# Mutations in a nanobody designed against a FeoA-like protein

The target was a ferrous iron transporter FeoA-like domain-containing protein from Cyanophyceae.

Target sequence: MNKIVRTYLRELPVGAIGYIVGYDKIFKGYQGKLLAMGLTPGTQFIVIRQASKYWPIILEVRGNLIKLTQPEADALCIEEED

Starting nanobody, numbered sequentially: EVQLVESGGGLVQPGRSLTLSCAASGFTVSDYVIGWYRQAPGKQRELVAAILNSETVYADSVKGRFTISRDNAKNSIYLQMNSLRPEDTALYYCARSDQDGNVVRFAYWGQGTQVTVSS

Structure prediction before any mutation:
Amino acid sequence: MNKIVRTYLRELPVGAIGYIVGYDKIFKGYQGKLLAMGLTPGTQFIVIRQASKYWPIILEVRGNLIKLTQPEADALCIEEED
Amino acid sequence: EVQLVESGGGLVQPGRSLTLSCAASGFTVSDYVIGWYRQAPGKQRELVAAILNSETVYADSVKGRFTISRDNAKNSIYLQMNSLRPEDTALYYCARSDQDGNVVRFAYWGQGTQVTVSS
């Protein structure tokens, strides 16, 4: 079972459900901000808007909308739910 | 005092249209993020549409069929619902954010207006 393909949040389609598994070490300066926004490991999200035309990406998390710039979104390590 | 009053719900046949209205008082609608949420029996409340400053977002299930709009002069938000399906049957809520920022929390909710789509 070899599913070690990094999935970026910006690659998920609108309506996708996923969860946060950690933070990318390359973007280490963003971890504190993402934690303060409630984007912690184990947090489930729904993709509301993608960056195919415009930033920010918008997620729904626990009924709230969270806006992410490209560096913030790329700093999230995520897994897509089926 | 902040109030949100939804209206325009009803019973309609599949394929028909409805317009929901949300009359706001105690605040200016253009200063906040306003959204429509819906909740069907036994299901979690879900986002339908939101208007964030000058941009709009939609749940994937309603994109292309529903349109959110704002009338600043009437201090009101609307949801035009076209091509209605039985799956759209729900209690529809208008909601306002606490503030417009990176995390948009919806803290103020209306009472809801029922939309029922059936033959």

All structures and binding outcomes came from computational predictions of the complex, and none was measured.

## L52N

With L52N, predicted binding became far worse than for the starting design. Binder Leu52, in CDR2, had only grazed target Ile58, Leu65 and Lys67, yet the variant had no reliable bound pose. A polar amide may have been poorly suited to this largely aliphatic patch.

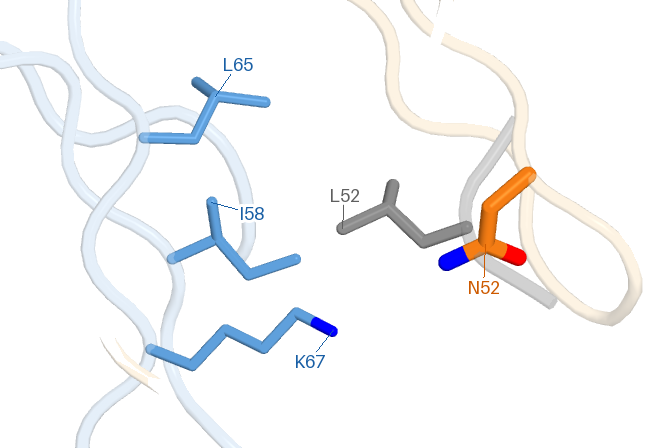
L52N is shown with the old side chain in gray, the new one in orange, and target Ile58, Leu65 and Lys67 in blue. Here and below, any dashes link polar atoms that lie close in one sampled model; the text goes by what most predictions agree on, which may be fewer bonds.

## V104D

According to the structural model, V104D greatly decreased binding. Binder Val104, in CDR3, had rested against target strand residue Leu65 and shared a backbone hydrogen bond with it. Aspartate left the complex uncertain, plausibly because burying a charge against leucine is costly.

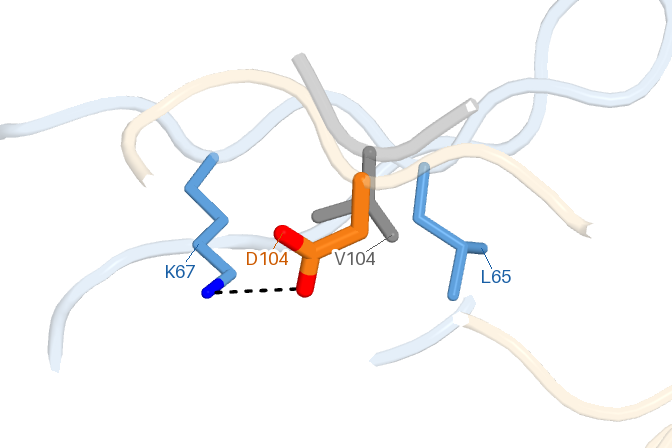
V104D is shown with target Leu65 and Lys67.

## R105N

Predicted binding deteriorated sharply with R105N versus the running best, still the starting design. Binder Arg105 had lain against target Asn64. The shorter asparagine may have lacked the necessary reach, although no dependable pose emerged to confirm this.

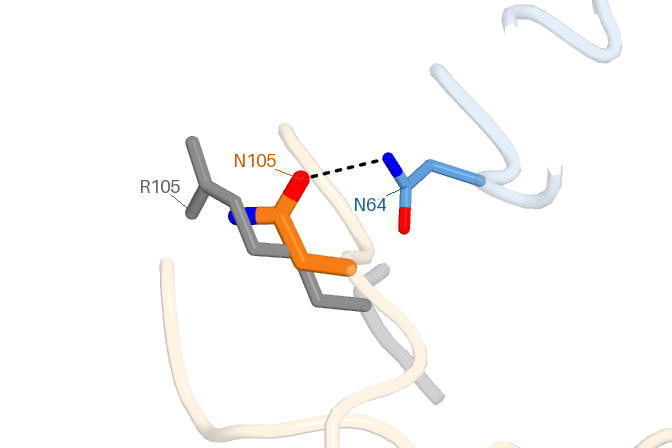
R105N is shown beside target Asn64.

## V104I

For V104I, modelled binding got better, and the variant became the running best. Binder Ile104 kept both the backbone hydrogen bond and the packing with target Leu65, while binder Val57 lost contact with target Arg49. The contacts did not explain the gain, though the larger side chain may have buried more nonpolar surface.

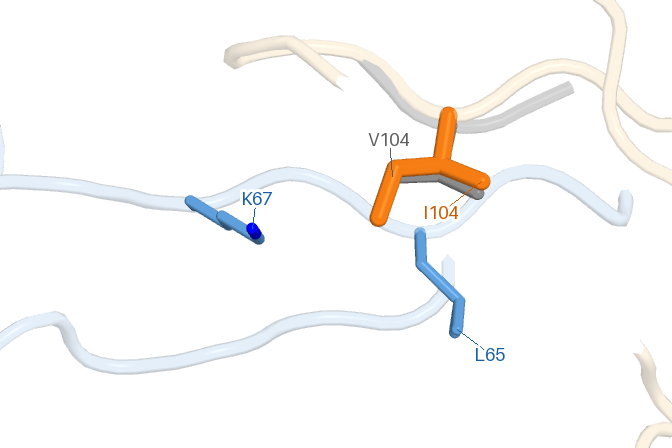
V104I is shown with target Leu65 and Lys67.

## N102G

The model indicated that N102G decreased binding. The backbone hydrogen bond between this CDR3 position and target Lys67 survived, so the cost may have come from glycine's flexibility or the missing side chain.

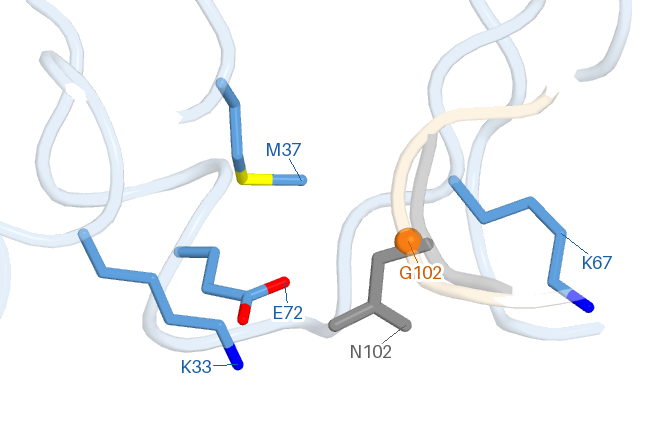
N102G is shown with target Lys33, Met37, Lys67 and Glu72.

## S54G/N102G/F106W

Against the running best, S54G/N102G/F106W was predicted to bind far more weakly, and its placement was uncertain. Binder Ser54 had made no stable contact, whereas binder Asn102 had bonded to the backbone of target Lys67 and binder Phe106 had leaned on target Leu65. The loss exceeded that of N102G alone, suggesting a further cost from one or both of the other mutations.

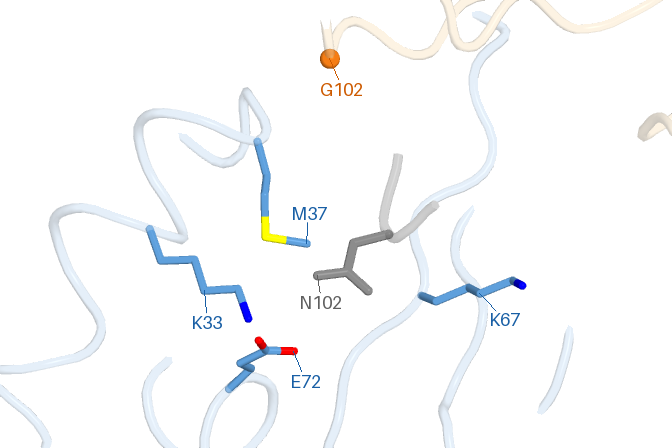
N102G is shown with target Met37, Lys67 and Glu72, with the variant laid onto the earlier design's pose.

## L52V/N102G/F106W

With L52V/N102G/F106W, computed binding became far worse, and no convincing complex formed. Binder positions 52 and 102 had adjoined target Lys67, and position 106 had contacted target Leu65. The N102G/F106W pair, shared with the preceding variant, may have loosened and crowded CDR3, but the individual effects were not separable.

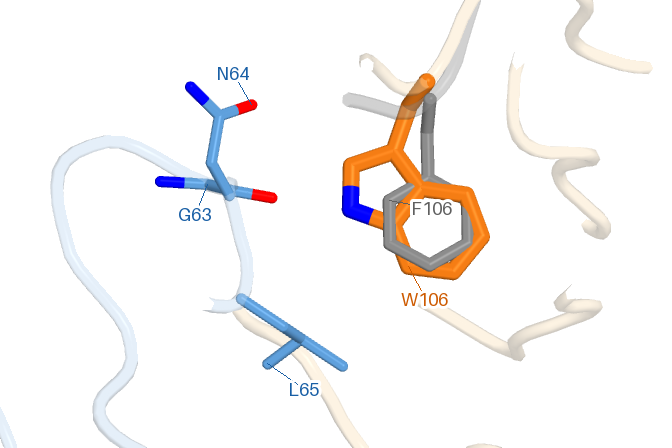
F106W is shown with target Gly63, Asn64 and Leu65, with the variant superposed on the earlier design's pose.

## N53D/Q99E/N102G

In the structural model, N53D/Q99E/N102G greatly decreased binding and left the pose unresolved. Neither binder Asn53 nor Gln99 had contacted the target consistently. The added negative charges may have compounded the cost of glycine at the backbone link to target Lys67, but the contacts did not establish a cause.

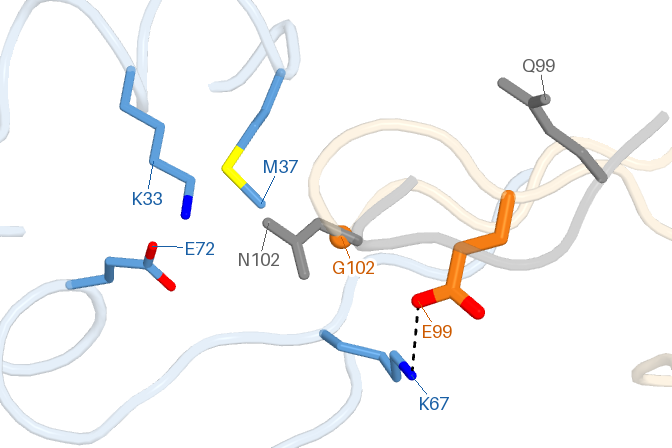
Q99E and N102G are shown with target Lys33, Met37, Lys67 and Glu72.

## V57L/N102R/I104P

Predicted binding fell far below the running best with V57L/N102R/I104P, which could not be placed reliably. Binder Val57 had contacted target Ile48, while binder Asn102 and Ile104 had paired with the target backbone at Lys67 and Leu65. Proline lacks an amide hydrogen and could have disrupted that pairing, although this variant did not isolate its effect.

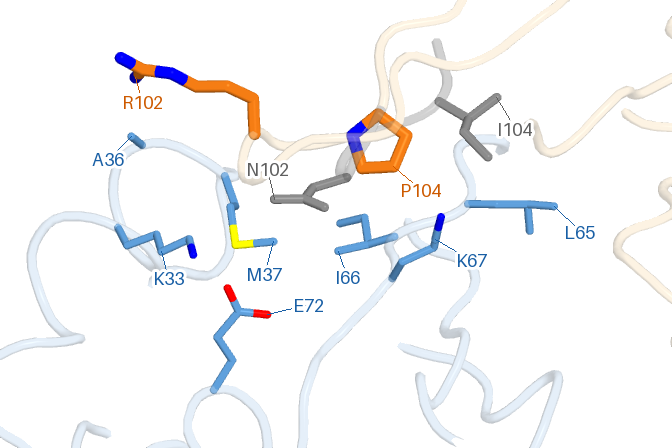
N102R and I104P are shown with target residues including Met37, Leu65, Lys67 and Glu72.

## L52V/N53D/T56P

For L52V/N53D/T56P, predicted binding got better, and all three CDR2 mutations joined V104I in the running best. Binder Val52 settled against target Ile58, whereas leucine had only brushed target Lys67. Binder Asp53 formed a salt bridge with that lysine, where asparagine had lacked a stable partner. Position 56 made no lasting contact before or after.

Target Arg49 regained contact with binder Val57 but lost its salt bridge to binder Glu55. The new packing and charge pairing plausibly outweighed that loss, though no single mutation could be credited.

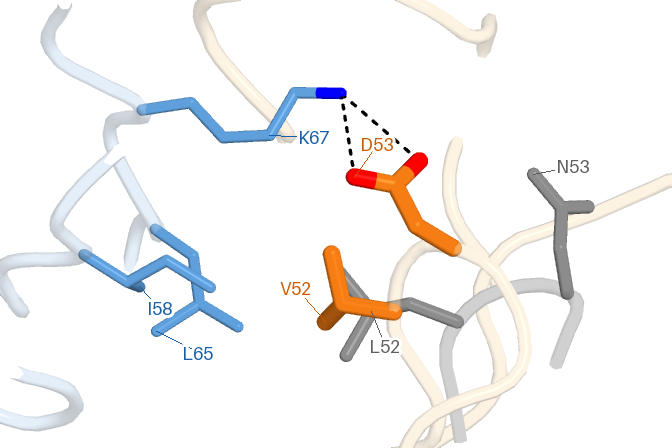
L52V and N53D are shown with target Ile58, Leu65 and Lys67.

## D53Y

According to the model, D53Y greatly decreased binding. Binder Tyr53 traded the salt bridge to target Lys67 for a hydrogen bond and packing. The backbone of binder Gly101 also bonded to this lysine, and binder Glu55 recovered its salt bridge to target Arg49. These gains did not compensate, suggesting that a negative charge beside the lysine mattered more.

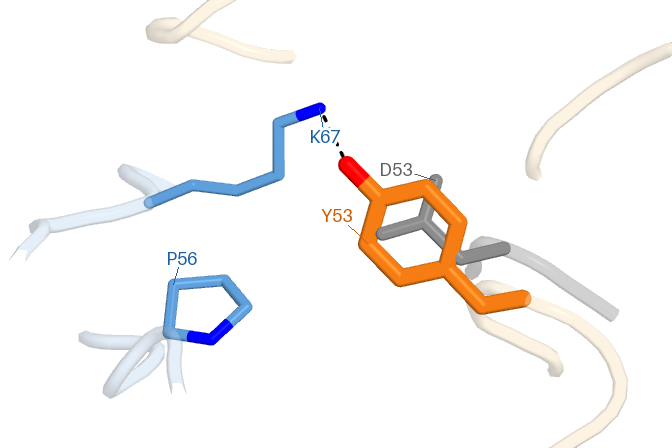
D53Y is shown with target Pro56 and Lys67.

## V57F

Modelled binding deteriorated sharply with V57F versus the running best. Binder Val57 had touched target Ile48 and Arg49, whereas phenylalanine touched target Val14 and Ile48. Salt bridges appeared from binder Asp53 to target Arg49 and from binder Glu55 to target Lys53. However, binder framework residues Tyr37, Leu47 and Asp60 lost interactions with target Gly63, Ile48 and Val14, respectively. The bulky ring appeared to have displaced the nanobody.

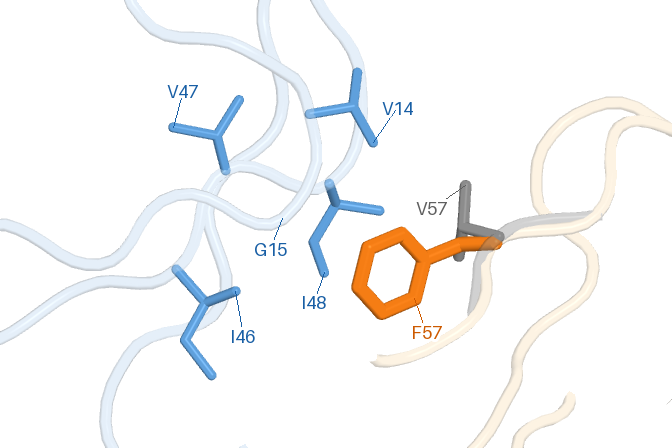
V57F is shown near target Val14, Gly15 and Ile48, with the old binder laid onto the new pose.

## I104N

With I104N, expected binding became far worse, and no trustworthy pose remained. Binder Ile104 had nestled against target Leu65 and Lys67. Asparagine could in principle have kept the backbone hydrogen bond, so this result, like V104D, pointed to a need for a nonpolar side chain.

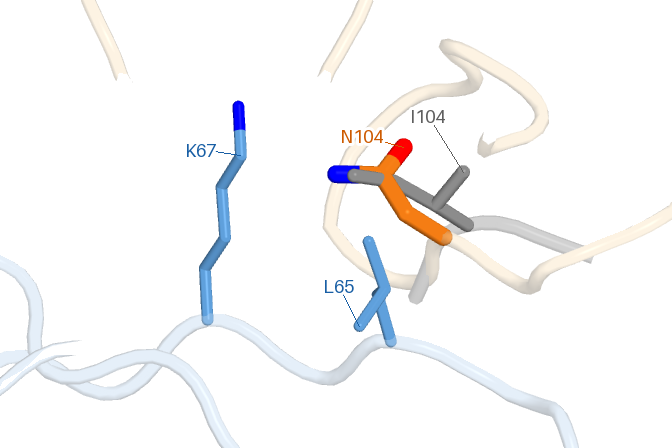
I104N is shown with target Leu65 and Lys67.

## I104P

The model indicated that I104P alone greatly decreased binding, leaving the complex undefined. Although nonpolar, proline cannot donate a backbone hydrogen bond and fits strands poorly, so it probably broke the pairing with target Leu65.

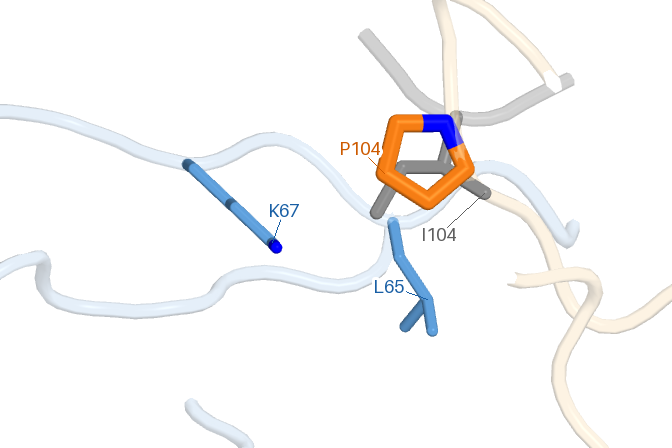
I104P is shown beside target Leu65 and Lys67.

## V57W

Relative to the running best, predicted binding dropped steeply with V57W, and no clear binding mode was found. As with phenylalanine, the ring was probably too large for the space valine had occupied against target Ile48 and Arg49.

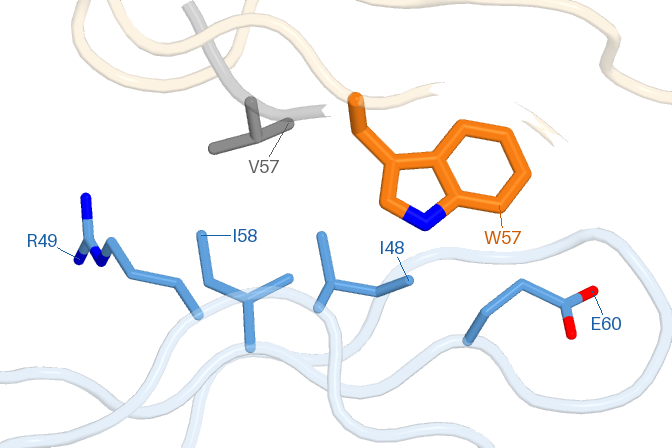
V57W is shown with target Ile48, Arg49, Ile58 and Glu60.

## S97G

For S97G, predicted binding got far better, and the mutation was carried forward. This CDR3 position had no stable target contact as either serine or glycine. Nearby, binder Gln99 gained a hydrogen bond to target Lys67, and binder Asn102 gained hydrogen bonds to that lysine's backbone and to target helix residue Glu72. Glycine may have acted indirectly, letting the loop adopt a closer fit.

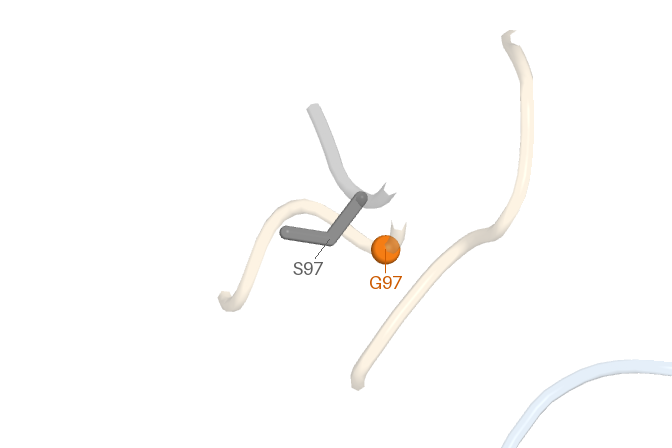
S97G is shown with no target residue near enough to draw.

## Y58P

According to the structural model, Y58P left binding about the same, and it was not retained. Binder Tyr58, in CDR2, had only skimmed target Val14 and Ile48, and proline kept marginal contact with the latter. Binder Tyr37 lost packing against target Gly63, and binder Leu47 lost its backbone hydrogen bond to target Glu60. The tyrosine's peripheral role may explain the tolerance, though why these losses cost so little was unclear.

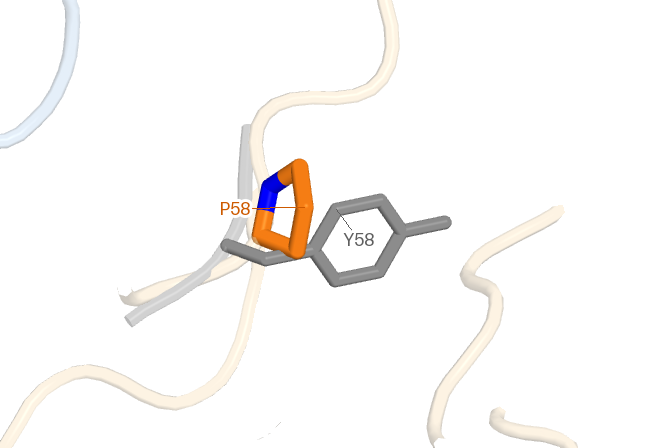
Y58P is shown with no target residue within drawing range.

## Overall best design and target preferences

The overall best design carried L52V/N53D/T56P/S97G/V104I. It was predicted to bind far better than the starting design, with a confidently modelled interface.

Final sequence: EVQLVESGGGLVQPGRSLTLSCAASGFTVSDYVIGWYRQAPGKQRELVAAIVDSEPVYADSVKGRFTISRDNAKNSIYLQMNSLRPEDTALYYCARGDQDGNVIRFAYWGQGTQVTVSS

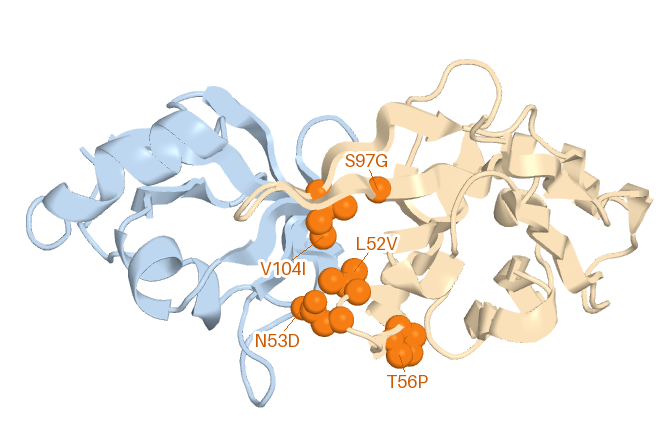
The final complex is shown with the target in pale blue, the binder in pale orange and the mutated side chains as orange spheres.

The predictions favored a CDR3 whose backbone paired with the target strand at Leu65 and Lys67. Binder position 104 did best with a branched nonpolar side chain, isoleucine over valine. Around it, binder Asn102 engaged target Met37, Lys67 and Glu72, binder Arg105 lay against target Asn64, and binder Phe106 covered target Leu65. Glycine at binder position 97 appeared to help this loop fit.

In CDR2, the predictions favored compact valines at positions 52 and 57, against target Ile58 and Ile48 respectively, and aspartate at 53 opposite target Lys67. Binder Tyr37, Leu47 and Asp60 completed the interface from the framework. The predictions disfavored large aromatics at binder position 57, tyrosine in place of Asp53, asparagine at 52 or 105, glycine at 102, and aspartate, asparagine or proline at 104.